The starting design is a 66-residue minibinder that sits against a DUF2442 domain-containing protein, meeting it mainly through one strand and one helix. None of the binders described here has been made or assayed; their structures and binding effects are all computed.

Target sequence: MKMKLIDYKIPAECSRVSIEAIDNKLLIIFEPEHYGDFHCDLTDHVEEVPRIGDTAIFWNDEDRTRAIIARLSDENSSDLTDEHPYKAANDIWFQNAIRFRSEDQYRQITGVSYVHR

Starting binder: MTKELFKEIKKEIKKVFPNATKESSELNIRIDGETEEFYFEIKSKKGIKLVIKILELILEFMKENQ

Folding the sequences together gives this model.
């Protein structure tokens, strides 16, 4: 089962990085050059990577409120240079895709409620 | 099983940074009491993407061992 971290950045000022996996928590620790450690619990930033045929939420970073829900039809995510590696069934390639779980998940990702009637 | 994960991580690092040495940036990983140090240019575009990929490998490992 492939997992994806979302809404996460590594601070540019870190001199050393440590990762600890303890008690079902994944912590990342940054040692900044000029001040104390910064700790981040990554567990709340985890989503599943969709497989071909899965229903997924697709979005681009600049256009998150216009995320779509569709089936994943193709992907090239193994190529780290591909900026839009997830193809939705509507033939549009997106930067990001996560396996759909619920409309609450959609709202958490996008900041808006999914509209379907 | 942790030591096999560390071997996989080292393999991924070597794919992206084949010439990394201990003078490169250090990534420390501790899982279930096992600790390993890894070295590569963390503060680069490739390095940041690789750290995220390493985190994702660890998450897969944790899910498989729940």
């Amino acid at each position: 089962m492939k997992m994806k971290l979302i809404d996460y950045k590594i601070p540019a000022e870190c001199s050393r990085v440590s990762i600890e996996a303890i008690d079902n928590k994944l912590l990342i620790i940054f040692e900044p050059e000029h001040y104390g450690d910064f700790h981040c619990d990554l567990t709340d930033h985890v989503e599943e990577v969709p497989r071909i045929g899965d229903t997924a939420i697709f979005w681009n970073d600049e256009d998150r409120t216009r995320a779509i829900i569709a089936r994943l039809s193709d992907e090239n995510s193994s190529d780290l240079t591909d900026e839009h590696p997830y193809k939705a069934a509507n033939d549009i390639w997106f930067q990001n895709a996560i396996r759909f779980r619920s409309e609450d998940q959609y709202r958490q990702i996008t900041g808006v409620s999914y509209v379907h009637r | 099983m942790t030591k096999e994960l560390f071997k996989e991580i080292k393999k991924e690092i070597k794919k992206v940074f084949p010439n990394a040495t201990k003078e490169s940036s250090e990534l420390n990983i501790r899982i279930d009491g096992e600790t390993e140090e890894f070295y590569f240019e963390i503060k680069s575009k490739k390095g940041i993407k690789l750290v995220i990929k390493i985190l994702e490998l660890i998450l897969e490992f944790m899910k498989e061992n729940q």

The binder's first strand pairs with a target strand, the backbones of E26, N28 and R30 hydrogen bonding to target V17, I19 and A21. Its second helix lays L55 and L59 on a hydrophobic surface around target L5 and L26, while binder I48 and V51 cover target I10. Each mutant is compared with its parent, the best design up to that point.

Versus the starting design, the N28D/V51L/E60T mutant is predicted to be the stronger binder. On the first strand, D28 keeps the backbone pairing and adds a salt bridge to target R16. On the helix, L51 still covers target I10, and T60 gains a hydrogen bond to the backbone of target M3. Either polar contact could contribute, and all three replacements are carried forward.

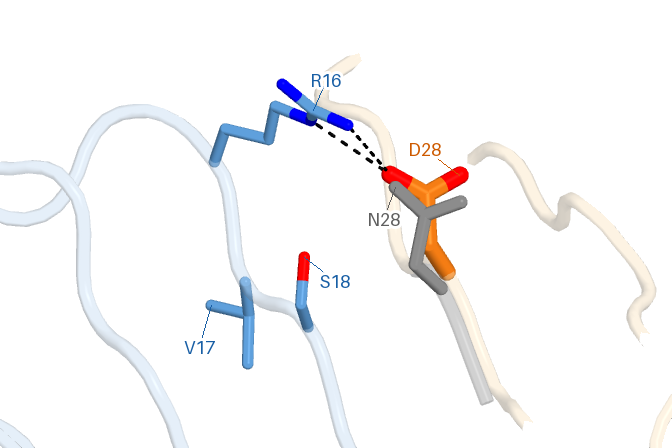
N28D, with the old side chain in gray, the new in orange, and target R16, V17 and S18 in blue. The close-ups each come from a single predicted structure, whose polar contacts are dashed; only those that persist from model to model count as bonds in the text.

Introduced into this parent, E12I, T60L and E64W give a predicted affinity that is compromised. Leucine has no hydroxyl, and position 60 loses its hydrogen bond to target M3, which may explain part of the decline. Binder L51 also leaves target I10, while neither I12, on the first helix, nor W64 finds a lasting contact.

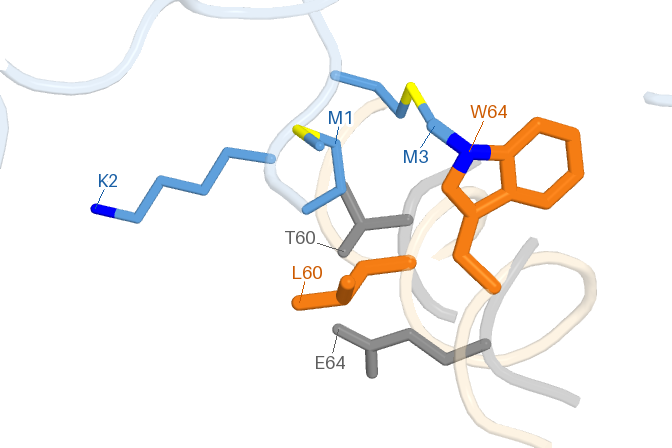
T60L and E64W beside target M1, K2 and M3.

With D28F, R30L and K43R, affinity for the target is expected to increase. The binder shifts, and all three positions lose their contacts. Its second strand takes over the pairing, with F40 bonded to target V17 and F38 against target I19, while binder M1 reaches target E20 and A21. The new side chains' contacts do not explain the gain, but this mutant becomes the parent.

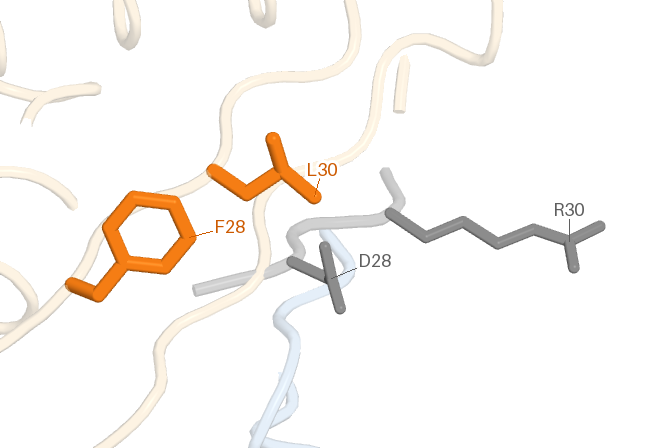
D28F and R30L, with the old binder superimposed on the new pose.

Together, L55I, L59F and T60Q are predicted to strongly disfavor complex formation. Along the helix, I55 loses target L5, the bulkier F59 trades that residue for target L42 and T43, and Q60 lacks the bond to target M3. The pose moves, suggesting that the reshaped helix fits this surface poorly.

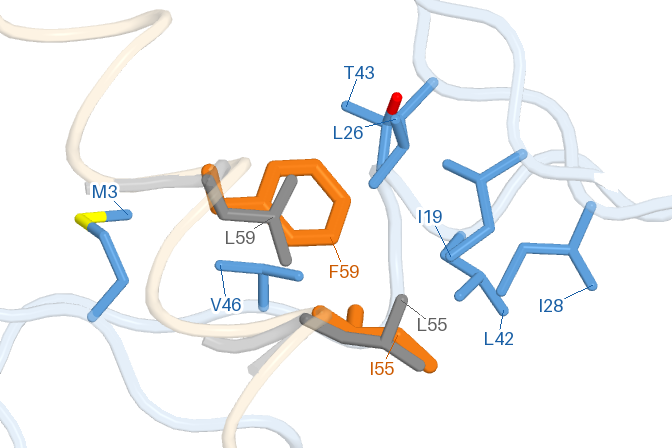
L59F and L55I among target M3, L26, I28, L42 and V46.

Versus the parent, the E41L/I42S/T60S mutant is modelled as a far weaker binder. In the binder's loop, L41 forfeits a salt bridge to target R16, and S42 loses both backbone pairing and packing with target S15. Since S60 preserves the contacts of threonine, the loop replacements are the likelier cause.

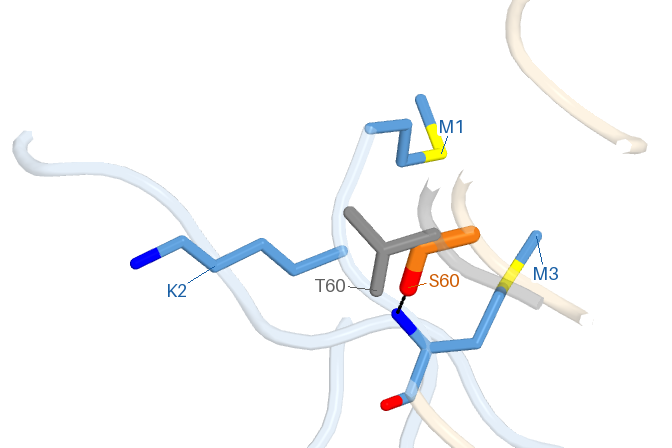
T60S beside target M1, K2 and M3.

Introducing Y39A, E56D and L59I greatly compromises the computed affinity. Binder A39 still touches target S18, but the shorter D56, though still hydrogen bonded to target L5, no longer rests against it. The β-branched I59 loses target L5 and L26, and the binder shifts. Thinner helix packing is a plausible reason.

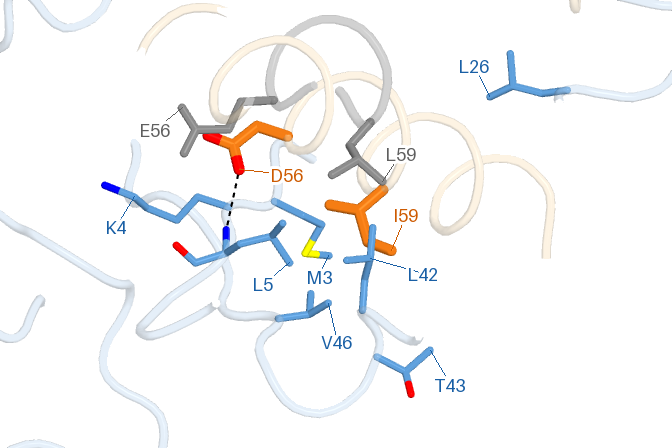
L59I and E56D with target M3, K4, L5, L26 and V46.

With F40I, I42R and I58A, affinity is expected to fall sharply. Binder positions 40 and 42 give up their backbone bonds to target V17 and S15 and only graze the target in an altered pose. The small A58 still reaches target L26, so the loss of strand pairing seems the better explanation.

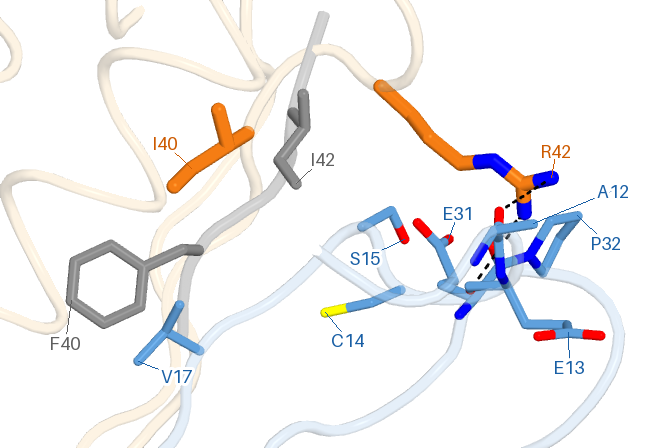
I42R and F40I near target A12, C14, S15 and V17.

The combination of F38W, F40H and E56K is predicted to heavily disfavor complex formation. In the parent, both phenylalanines lie on target I19, and E56 lies against target K4. The mutant cannot be placed reliably, so disturbed aromatic packing and repulsion between lysines remain conjectures.

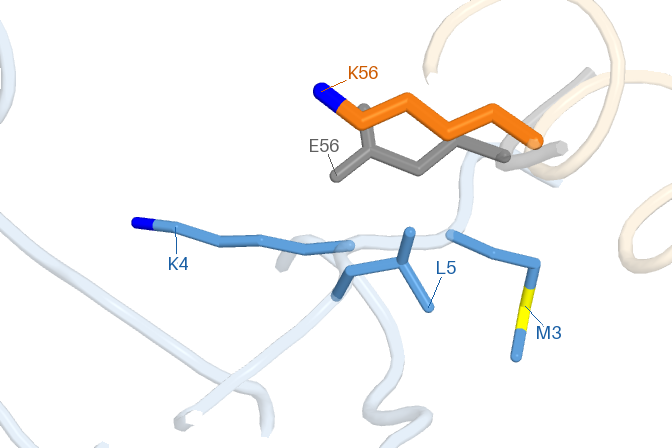
E56K with target M3, K4 and L5.

Compared with the parent, F38E/L55F/E64L is predicted to bind far more weakly. It puts a charge where binder F38 met target I19, a ring where L55 fitted against target L5 and L42, and a nonpolar group where E64 bonded to target M1. Any of these could be costly, but no dependable pose emerges to tell them apart.

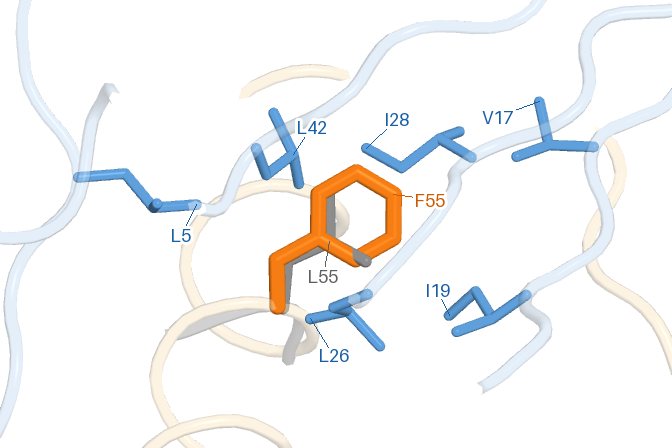
L55F among target L5, I19, L26, I28 and L42.

Placed in the binder, F40R, I52L and L59A give a lower modelled affinity. R40 leaves the target strand, and the binder's first strand resumes the pairing. On the helix, L52 moves from target L5 and Y8 to I10, while A59 falls short of target L5 and L26, probably leaving that surface underfilled.

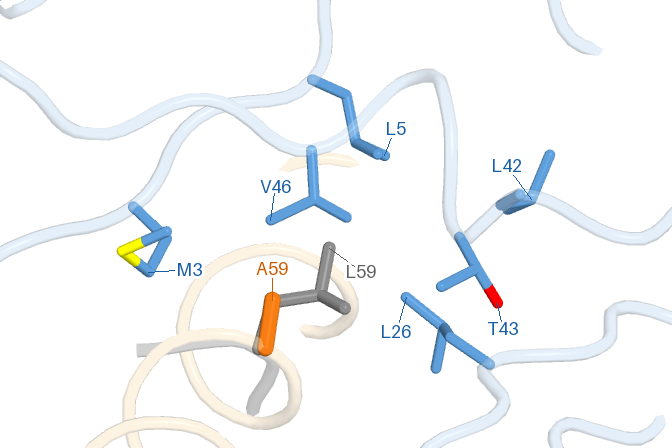
L59A with target M3, L5, L26 and V46.

In the case of F40P, E41Q and I42H, predicted affinity drops steeply. Proline lacks the amide hydrogen used in strand pairing, and neutral glutamine cannot keep the salt bridge to target R16. All three positions disengage, and renewed pairing through binder F28 apparently fails to compensate.

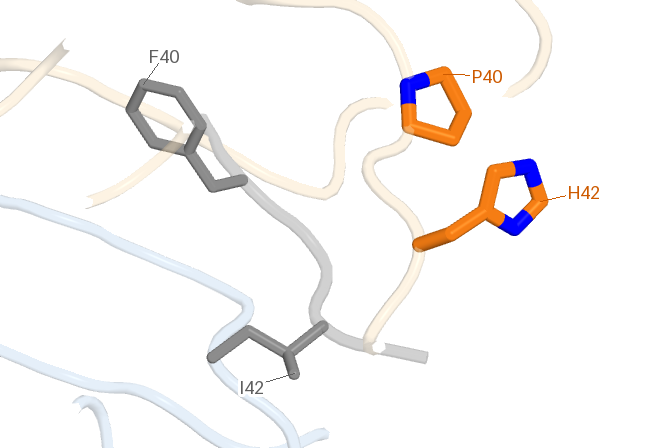
I42H and F40P, with the old binder superimposed on the new pose.

Jointly, L51K, E56A and Q66R are computed to strongly disfavor complex formation. Lysine brings a charge to the position covering target I10, and alanine removes the side chain bonded to the backbone of target L5. These seem more consequential than replacing Q66, which only brushes target N24, although the mutant's placement is too uncertain to tell.

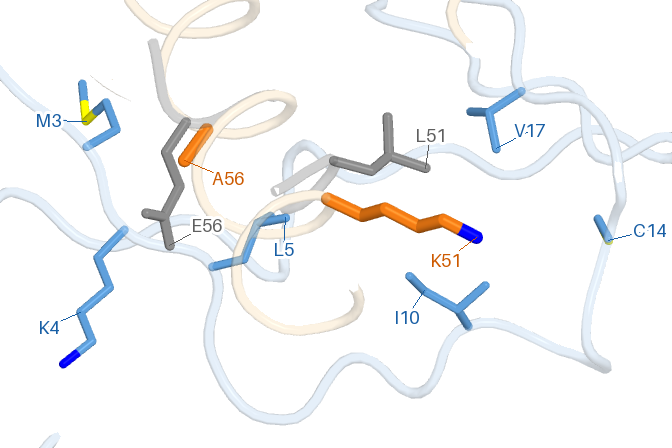
E56A and L51K with target K4, L5, I10 and V17.

Versus the parent, the L30R/R43K/I48K mutant is predicted to bind more strongly. Two replacements restore starting residues, and the first strand again pairs with the target. R30 regains its backbone bonds and forms a salt bridge with target E20, while K43 forms another with target E13. K48 lies along target I10 and A12 and hydrogen bonds to the latter's backbone, a use suited to lysine's long stem and polar tip. Their shares cannot be separated, and all three pass into the new parent.

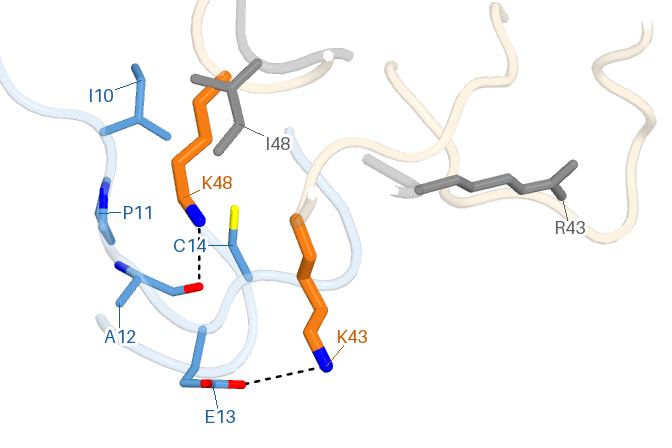
I48K and R43K against the target loop from I10 to C14.

Introduced into the first strand, F28L, R30Q and I31M reduce the predicted affinity. All three positions lose contact, and the binder slips back toward the pose in which its F38 meets target I19. Both glutamine and leucine at binder position 30 accompany this arrangement, suggesting that arginine helps hold the first strand in place.

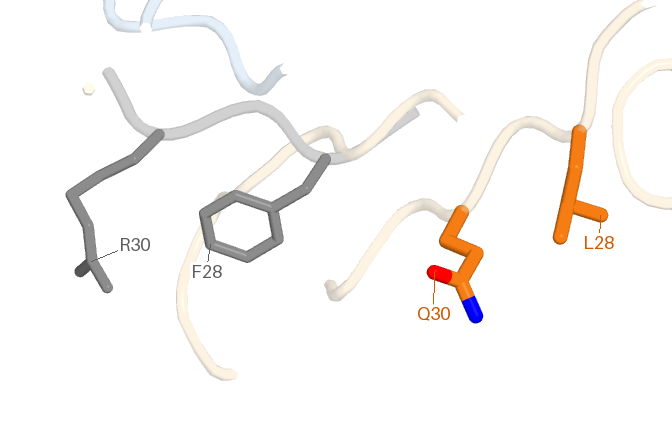
R30Q and F28L, with the old binder superimposed on the new pose.

With L51V, L55I and T60E, affinity is expected to decrease. V51 still touches target I10, but I55 loses target Y8 and I19, and E60 lacks the hydrogen bond to target M3. The result is consistent with the earlier gain that accompanied binder L51 and T60, though neither comparison isolates them.

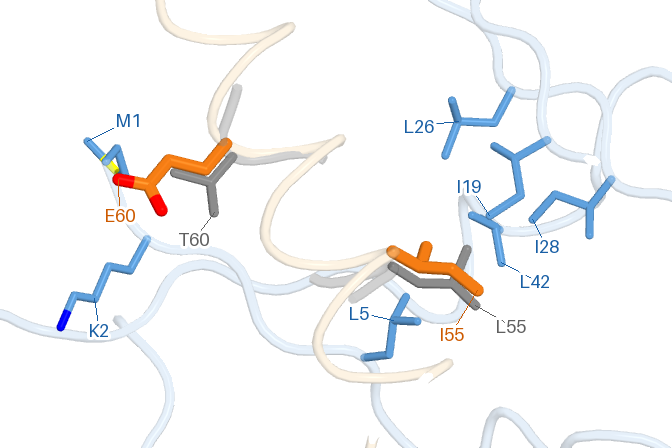
L55I and T60E with target M1, K2, L5, I19 and I28.

The set E26V, L51F and M62Q is predicted to leave complex formation about unchanged. V26 loses the salt bridge to target R16 but adds a backbone bond to target S15. The larger F51 reaches beyond target I10 to V17, I19 and F30, and Q62 exchanges some packing for hydrogen bonds to the backbone of target D23 and K25. Gains and losses may cancel, and the parent is retained.

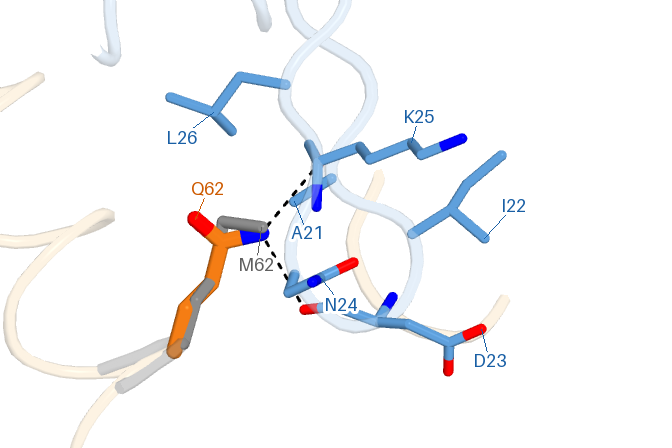
M62Q beside target residues A21 to L26.

The best design is therefore the one produced by L30R/R43K/I48K. It differs from the start by N28F, I48K, V51L and E60T, ranks far above it in the predictions, and has a confidently modelled interface.

Final binder: MTKELFKEIKKEIKKVFPNATKESSELFIRIDGETEEFYFEIKSKKGKKLLIKILELILTFMKENQ

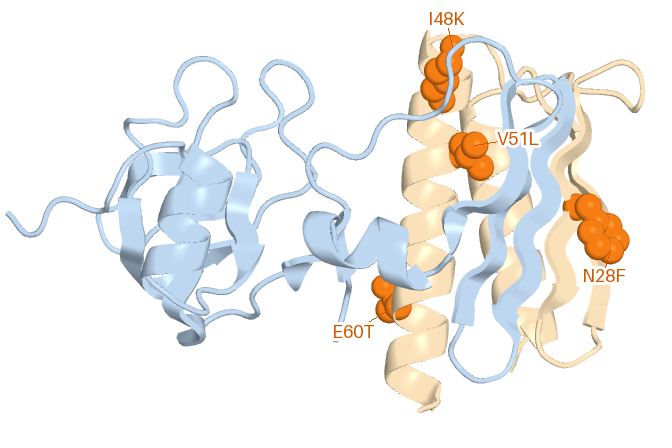
The final complex, with the target in pale blue, the binder in pale orange, and side chains that differ from the start as orange spheres.

Against this target, the predictions favor a binder that pairs a strand with target V17 to A21 and covers the adjoining hydrophobic surface with a helix. Binder positions 26, 28 and 30 supply the backbone bonds, with nonpolar L27 and I31 packing alongside. Complementary charges border them: binder R30 meets target E20, K43 meets target E13, and E26 meets target R16, although that last pair appears exchangeable.

On the helix, the favored pattern is leucine at 55 and 59, a sizeable hydrophobic residue at 51, and side chains at 48, 56 and 60 that can hydrogen bond to the target backbone, here lysine, glutamate and threonine. Position 62 accommodates methionine or, in one combination, glutamine. Because replacements always come in groups, individual preferences remain inferences. With that limit, the predictions argue against shrinking, enlarging or β-branching the central leucines, placing charge at 51, removing the helix's hydrogen bonds, and disrupting a paired strand unless another can take over as well.